Tuning a nanobody against a bacterial restriction endonuclease subunit

The target is subunit S of a bacterial restriction endonuclease, or possibly one domain of it. The site is mostly loops, with contributions from helices and strands, and mixes charged, polar and hydrophobic side chains.

Target sequence: MFSPLNALSQVFTAVVFRDQPPQEDPKGNVRALAIRDLVSSKPLQWHDLPRVAVQDKYLAHCLQPGDVVIPSRGDYYKAWLFPQAEEPVLPVGQLNVIRPSPSIDAGYLVWYLNLKATQAKISLMLTGSSIKALTKTSLVSLEIETPDLPRQRRIAELDQTTRRIRAIRHRLSELDDAEIAYVTSQLLRAGGAHA

Starting nanobody (121 residues): QVQLQESGGGLVQAGGSLRLSCAASRSVKNIYITNWYRQPPGMQRELVATINFDDSTDYADSVKGRFTISRDRARNTVYLQMNSLKPEDTGVYYCNALGRPRSSNRWRWYWGQGTQVTVSS

Computed backbone of the complex, before any changes:
Amino acid sequence: MFSPLNALSQVFTAVVFRDQPPQEDPKGNVRALAIRDLVSSKPLQWHDLPRVAVQDKYLAHCLQPGDVVIPSRGDYYKAWLFPQAEEPVLPVGQLNVIRPSPSIDAGYLVWYLNLKATQAKISLMLTGSSIKALTKTSLVSLEIETPDLPRQRRIAELDQTTRRIRAIRHRLSELDDAEIAYVTSQLLRAGGAHA
Amino acid sequence: QVQLQESGGGLVQAGGSLRLSCAASRSVKNIYITNWYRQPPGMQRELVATINFDDSTDYADSVKGRFTISRDRARNTVYLQMNSLKPEDTGVYYCNALGRPRSSNRWRWYWGQGTQVTVSS
């Protein structure tokens, strides 16, 4: 029922540049993903990541479809699925990359890692060290509840569908608010147009 | 349109061999990394083999020693030689490559359409 993450995936640490981190370059060959992009409360927009120029040898370290990324330091350890992108994305700095094996669905893994109960377990892994971090060694030992793949897929699909429905409802509410603001503004201007 | 084209799939008896090909179209200038994925019936797609720019390779444990990935740079084609095939190797095999299109100097991920491999017991 439970398996350590090490049995379900390969885990890699992100590239760390010793001298200067790569600077944003509109002609860059990759998009850069940094820890700051993962700690936002808003959904990560993979296609909005800044482009940077790196040596071609770093292309081997880019995310692959189905990879999961999670911060390796700080107070916030939300996991993110790299679903698919047309452009390569290079994870840089204080990040861990989880590459699932066939035994675990990537969407399920992201859902599981982001459960409040799982986040609480991750927090406990940080205590007792001299530097609070989610190291690769700690992360790979995390126990993951692993039902059969059909159940994993159903949970992942339900989670994704629910999040999509909520995003659509939120967008509709924003549009309604914008329409009401426009109409009330026009009414106010019409009533106040006397000098 | 089609940037990567897989071929070489088919029906084979257990213990047999197949050689899959992934040919990049002329619209792809350079290829840095090529992956082979497979999707078994009713399962998620899984990484099988990788060949990097420097010809270094990596394999899933389930195929190590039986499958070999290789590259013909002149033909811009990557091969997957599959030996000692098992029924568990049945699935759709997809080529996935990080390439640079002739129309841009930016690297992009490309996927093929897939080729069916069926291994009978």

All structures and binding effects described here are computed, and none is measured. Numbering runs sequentially along each chain, without an antibody scheme. Substitutions are always in the nanobody, and each variant is built on and compared with the baseline, the best design so far.

What does N30->K do in CDR1, where the asparagine has no steady contact with the target?

Result: Predicted binding is essentially unchanged, and the baseline stays. K30 forms a salt bridge with target D56, but the nanobody's R100 loses its own, so one charge pair may simply replace another.

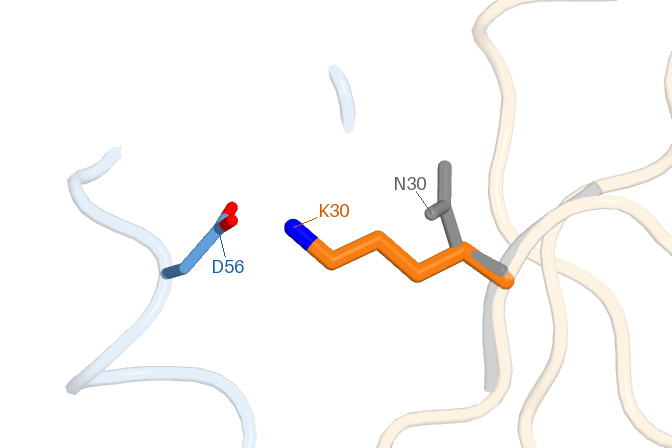
N30->K beside target D56, with the old side chain in gray, the new one in orange and target residues in blue. Only one of the repeated predictions is pictured each time, with dashes for its possible hydrogen bonds; the description keeps to bonds found in a majority of the models.

How does Y32->M/L98->I/W107->K fare? CDR1's Y32 lies against target D56, L59 and A60 and hydrogen-bonds to the D56 backbone, while L98 and W107 in CDR3 rest on target L59 and P88.

Result: The calculation strongly disfavors it and finds no reliable binding mode. Disturbing several neighbors of target L59 may undo a hydrophobic cluster, though no single substitution can be blamed.

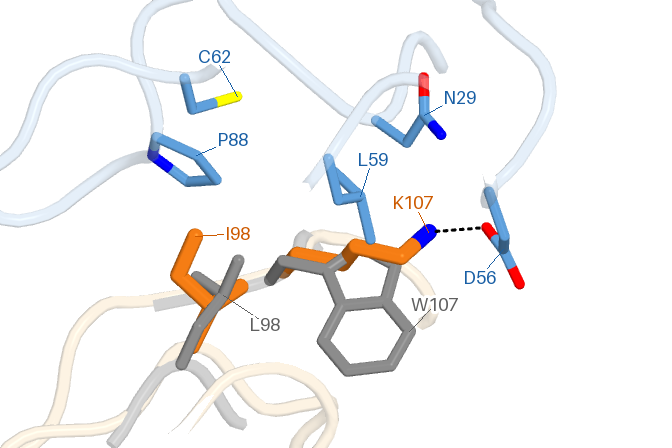
W107->K and L98->I with target N29, D56, L59, C62 and P88.

What about N30->K/D58->W/W107->P? N30 and CDR2's D58 have no steady partners, and W107 covers target L59 and P88.

Result: The predicted effect is positive, and this becomes the baseline. K30 pairs with target D56, W58 packs against target Q10, and P107 meets target N29 and L59. The nanobody's I33, N35 and L98 also gain contacts with target A60, Q64 and C62, respectively. Since N30->K alone was neutral, the gain probably involves the broad tryptophan ring, the loop-stiffening proline or both.

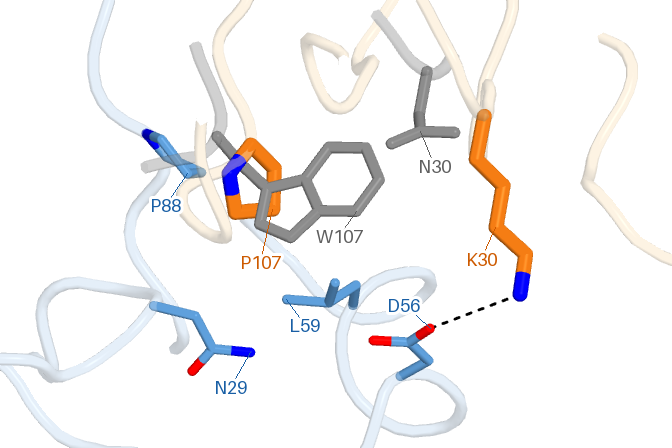
W107->P and N30->K with target N29, D56, L59 and P88.

Next, what does Y32->N/L98->S/R106->S do? Y32 touches target L59 and hydrogen-bonds to D56, and L98 sits on target C62 and P88. CDR3's R106 hydrogen-bonds to the backbone of target P26 and G28, close to the like-charged R51.

Result: It is predicted to diminish binding sharply, with no trustworthy placement on the target. Small polar side chains at 32 and 98 plausibly leave the hydrophobic surface uncovered.

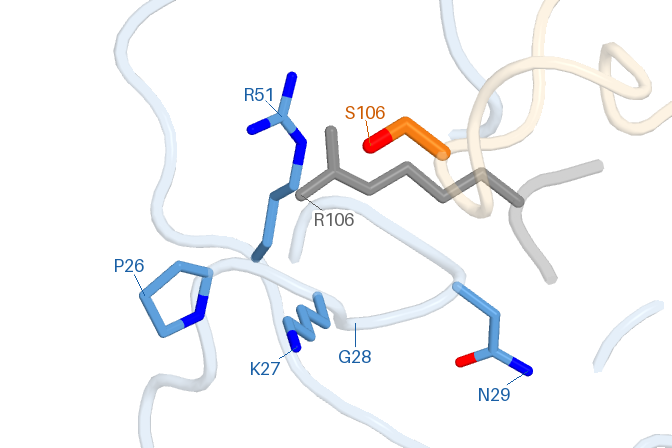
R106->S with target P26, K27, G28, N29 and R51.

Where does N35->D/L98->I/R100->Q lead? CDR1's N35 hydrogen-bonds to target Q64, L98 contacts target C62 and P88, and CDR3's R100 only grazes target D56.

Result: The predicted effect is strongly negative, and the docking is uncertain. Aspartate cannot donate a hydrogen bond as asparagine can, and isoleucine branches closer to the backbone than leucine. Either could spoil the fit.

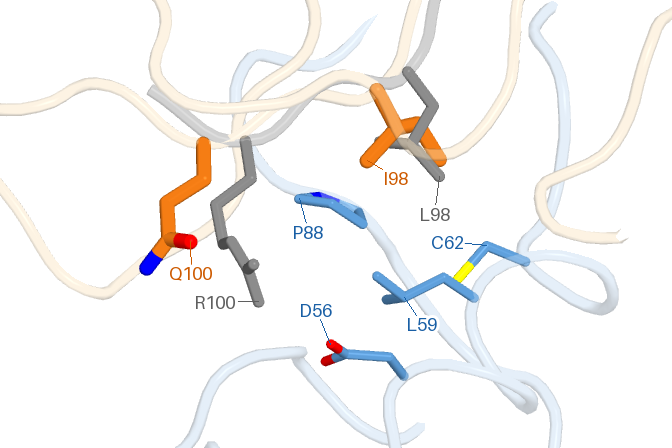
L98->I and R100->Q with target D56, L59, C62 and P88.

How does the complex respond to K30->R/L98->A/R108->H? K30 forms a salt bridge with target D56, CDR3's R108 forms one with target E86, and L98 lies on target C62 and P88.

Result: This variant is heavily disfavored by the calculation, which cannot settle on a complex. Alanine may leave a cavity, and mostly neutral histidine is a poor stand-in for arginine beside a glutamate.

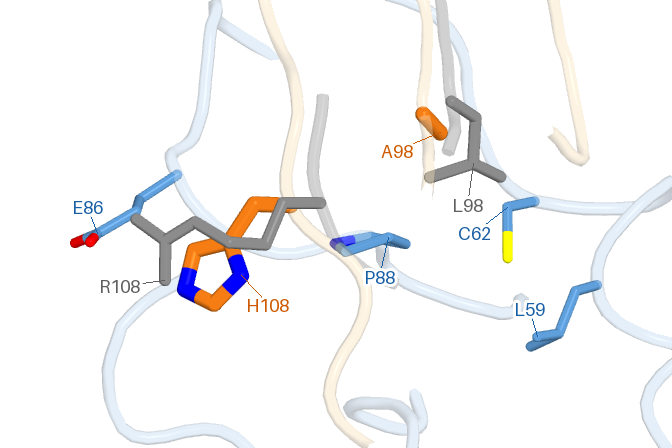
R108->H and L98->A with target L59, C62, E86 and P88.

What follows from Y32->R/N35->K/R106->Y? Y32 contacts target D56 and L59, N35 bonds to target Q64, and R106 holds the backbone of target P26 and G28.

Result: Again the predicted effect is large and negative, with no dependable pose. Long, charged side chains at 32 and 35 may be hard to bury against the target.

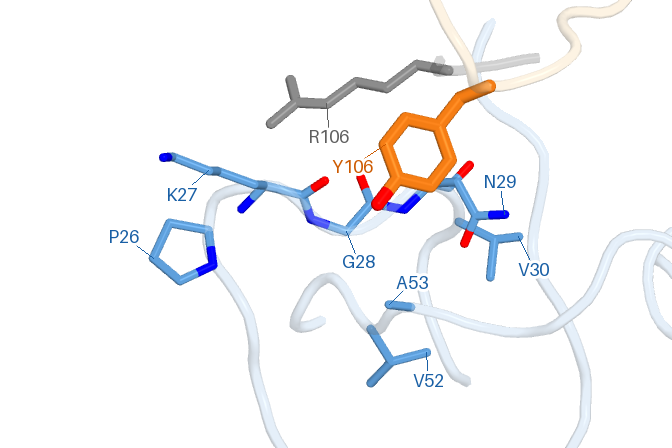
R106->Y laid onto the baseline's pose, with target P26, K27, G28, N29, V30, V52 and A53.

What does N52->Y do on its own? This CDR2 asparagine makes no lasting contact with the target.

Result: It is predicted to boost binding and is carried forward. Y52 hydrogen-bonds to target R99, apparently spanning a gap too wide for asparagine. In CDR3, R106 gains packing on target N29, and P107 on target P88.

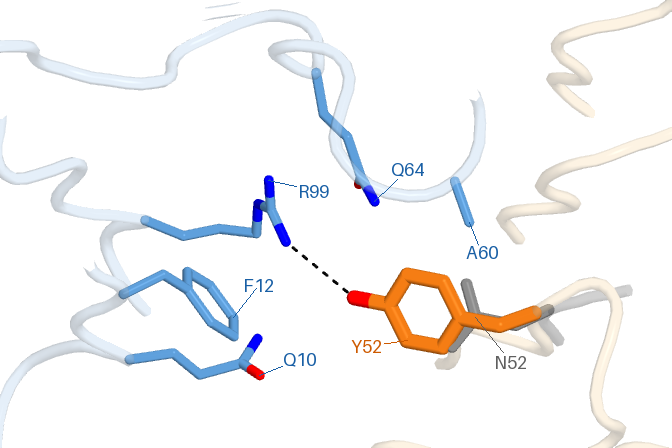
N52->Y with target Q10, F12, A60, Q64 and R99.

And K29->S/Y32->F/F53->E? Neither K29 in CDR1 nor F53 in CDR2 has a steady partner, while Y32 packs against target D56 and L59 and hydrogen-bonds to D56.

Result: The calculation favors it, making it the new baseline. F32 keeps the packing without the hydrogen bond, suggesting that the ring matters more than the hydroxyl. S29 and E53 make no steady contacts, so the interface does not explain the gain.

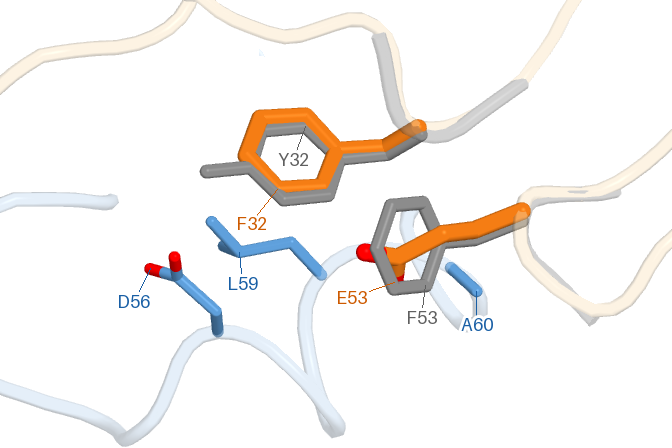
Y32->F and F53->E with target D56, L59 and A60.

How does K30->S/I33->T/P107->G compare? K30 pairs with target D56, CDR1's I33 rests on target A60 and Q64, and P107 lies against target N29 and L59.

Result: The predicted effect is negative. The salt bridge disappears, and T33 only brushes the target. G107 gains a backbone hydrogen bond with target N29, but the nanobody's N105 and R106 lose bonds to the same loop. Smaller side chains and a looser CDR3 may both contribute.

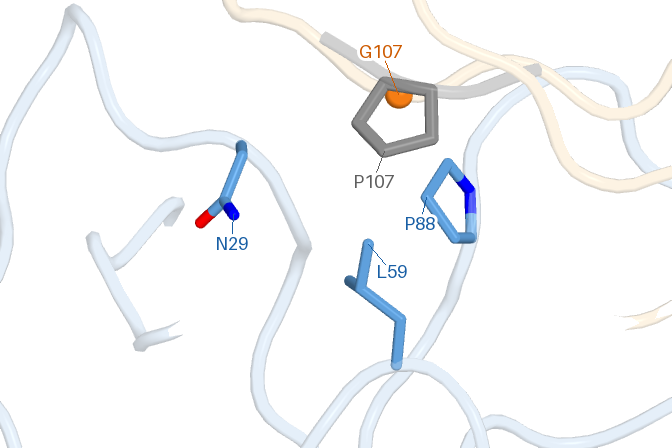
P107->G with target N29, L59 and P88.

What happens with F32->L/T50->S/N105->Y/W109->G? F32 packs on target D56 and L59, and CDR2's T50 skims target Q64. In CDR3, N105 touches target K27 and N29, while W109 spreads over target Q64, P65, E86 and P88 and hydrogen-bonds to the L63 and E86 backbones.

Result: Predicted binding falls steeply, and no convincing complex emerges. Losing the broad surface of W109 is a likely cause, though it is not tested alone.

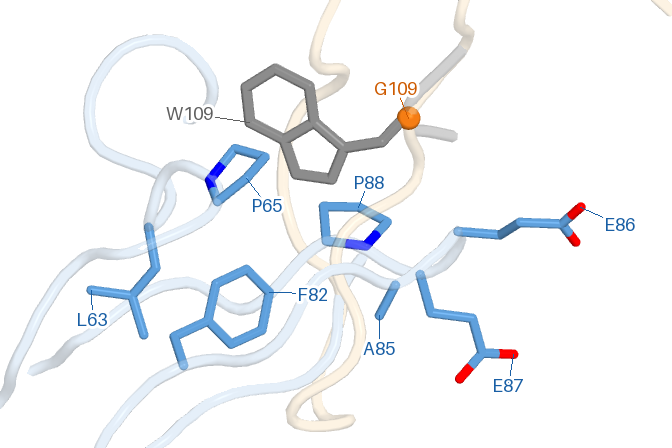
W109->G laid onto the baseline's pose, with target L63, P65, F82, A85, E86, E87 and P88.

What does I33->M/Y52->R/N105->D/R106->S bring? I33 touches target A60 and Q64, Y52 bonds to target R99, and N105 and R106 hydrogen-bond to the backbone of the target's P26 to G28 stretch.

Result: The calculation disfavors it by a wide margin. M33 keeps the packing, but R52 puts a positive charge beside target R99, where repulsion is likely. D105 and S106 hardly reach the target, and the nanobody's W109 loses contact with target P65 and P88.

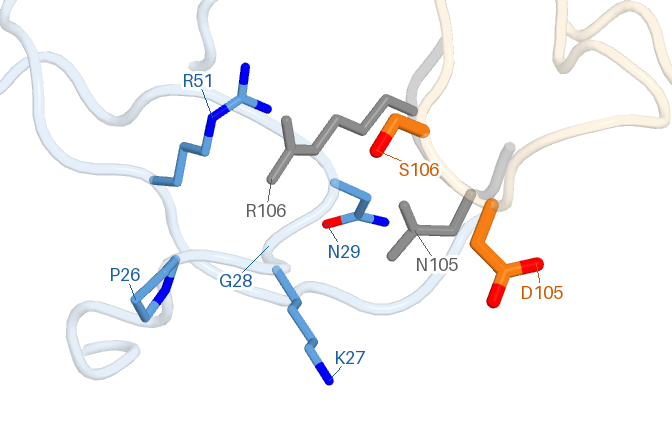
R106->S and N105->D with target P26, K27, G28, N29 and R51.

What is the effect of Y52->N/N105->Y/R106->A? Y52 bonds to target R99, while N105 and R106 engage the target loop from P26 to N29.

Result: It is predicted to diminish binding greatly. Y105 packs against target G28 and N29 and bonds to N29, but A106 makes only faint contact and N52 no longer reaches target R99. Reversing the earlier tyrosine substitution probably accounts for part of the loss.

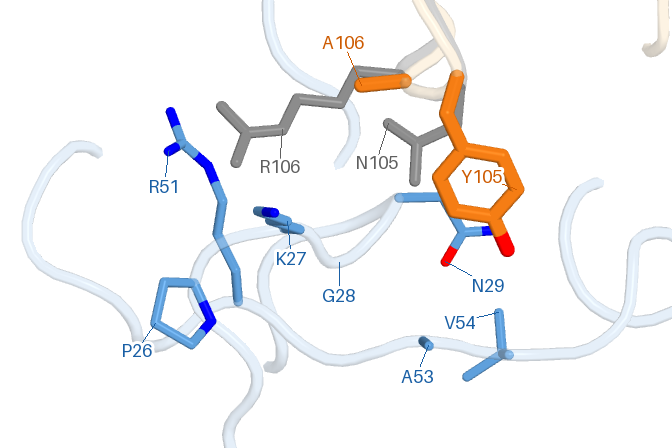
N105->Y and R106->A with target P26, K27, G28, N29, R51, A53 and V54.

How does G99->L/R102->S/N105->G/R106->L, all in CDR3, turn out? G99 and R102 have no steady partners. N105 and R106 bond to the backbone of the target loop, with R106 near target R51.

Result: The predicted effect is positive, and the baseline takes all four substitutions. Only L106 among them makes a steady contact, packing on target N29. Nearby, L98, P107 and R108 gain packing on target L59, P88 and E86, respectively. The old hydrogen bonds seem dispensable. Relief of repulsion from R51 may help, but cannot be the whole story, since the variants with serine, tyrosine or alanine at 106 fared poorly.

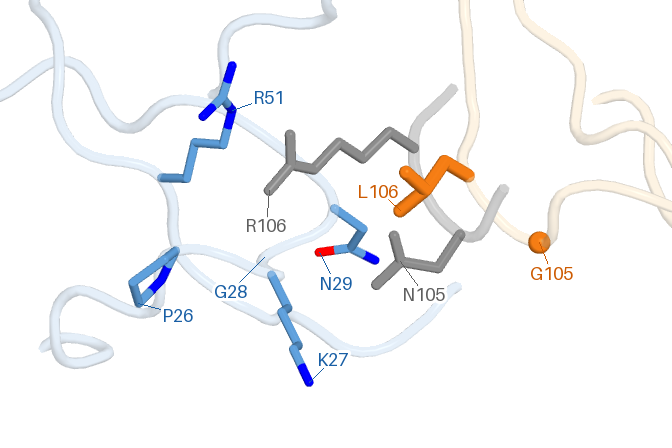
R106->L and N105->G with target P26, K27, G28, N29 and R51.

What about Y52->P alone? In this baseline the tyrosine hydrogen-bonds to target Q64 and R99.

Result: Proline is disfavored by the calculation. It makes no steady contact, and the nanobody's R108 loses a salt bridge with target E87. As with asparagine, insufficient reach is a likely reason.

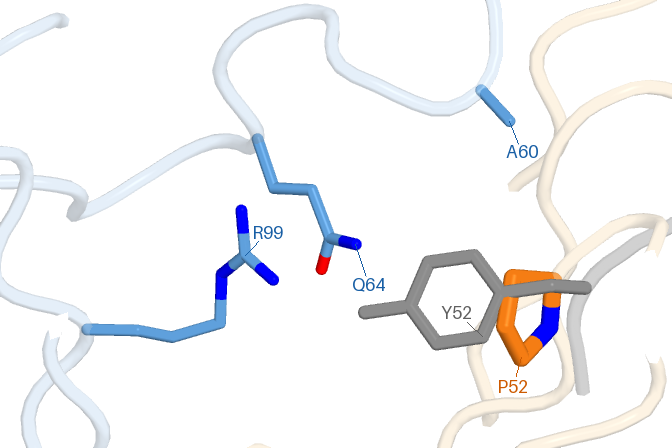
Y52->P with target A60, Q64 and R99.

Where does W58->F/L99->V/P101->A leave the design? W58 packs against target Q10, while CDR3's L99 and P101 have no steady target contacts.

Result: The predicted effect is negative. F58 still touches Q10, but I33 loses target Q64, and L98 loses target L59 and C62. The substitutions at 99 and 101 may reshape CDR3, although the smaller ring could also matter.

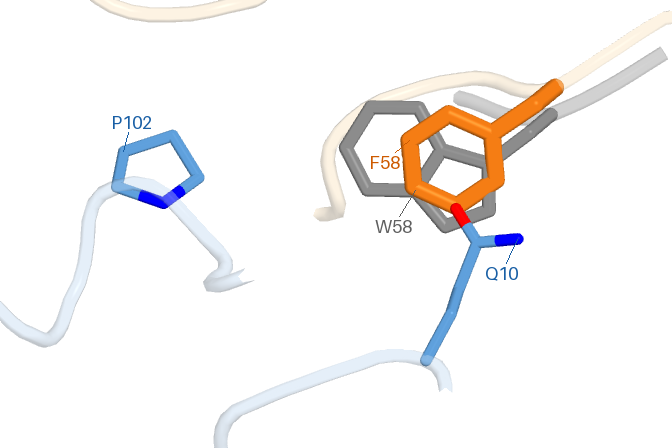
W58->F with target Q10 and P102.

What comes of F32->I/I33->F/R100->I? F32 contacts target D56 and L59, I33 contacts target A60 and Q64, and R100 now forms a salt bridge with target D56.

Result: It is predicted to diminish binding substantially. I32 shifts to target L59 and A60, F33 keeps the same partners, and I100 cannot pair with D56. The nanobody's Y52 also loses its bond to target Q64. Both the missing charge and the altered shape may be responsible.

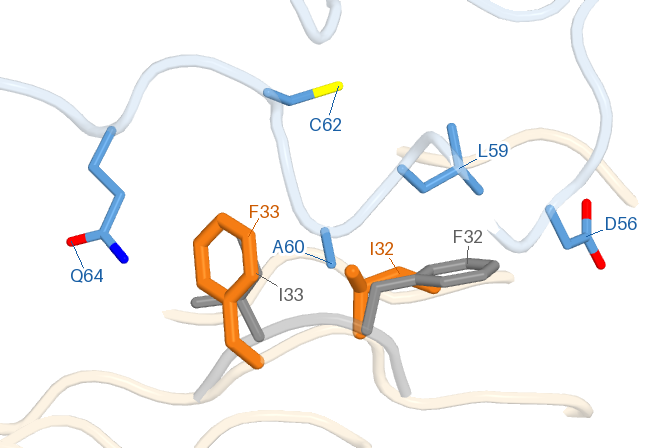
I33->F and F32->I with target D56, L59, A60, C62 and Q64.

The best design is the baseline that took the four CDR3 substitutions. It carries K29->S/N30->K/Y32->F/N52->Y/F53->E/D58->W/G99->L/R102->S/N105->G/R106->L/W107->P, has a confidently modelled interface, and is predicted to bind far better than the start.

Final nanobody: QVQLQESGGGLVQAGGSLRLSCAASRSVSKIFITNWYRQPPGMQRELVATIYEDDSTWYADSVKGRFTISRDRARNTVYLQMNSLKPEDTGVYYCNALLRPSSSGLPRWYWGQGTQVTVSS

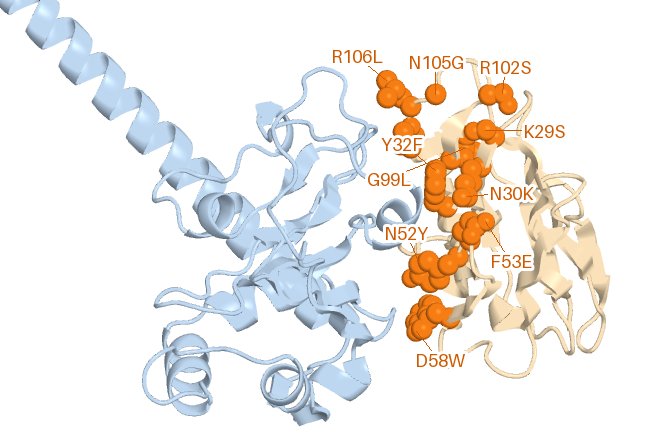
The final complex, with the target in pale blue, the nanobody in pale orange and side chains that differ from the start as orange spheres.

What does this target want? The predictions favor hydrophobic cover for its L59, A60, C62 and P88, supplied by an aromatic ring at nanobody position 32 together with I33, L98 and P107. Tryptophans at 58, 109 and 111 extend the packing to target Q10, P65 and Q84, and L106 rests on target N29.

Around that core, they favor neutral hydrogen-bonding side chains: N35 for target Q64, and Y52 for target Q64 and R99. Positive charges suit the acidic spots, with K30 and R100 facing target D56 and R108 facing target E86 and E87.

The predictions argue against positive charge opposite target R99, short side chains at 52, charge at 35, loss of the ring at 32 or 109, and replacement of L98. Tyrosine at 52 has the clearest support because it is tested alone, while the other preferences are inferred from substitutions made in groups.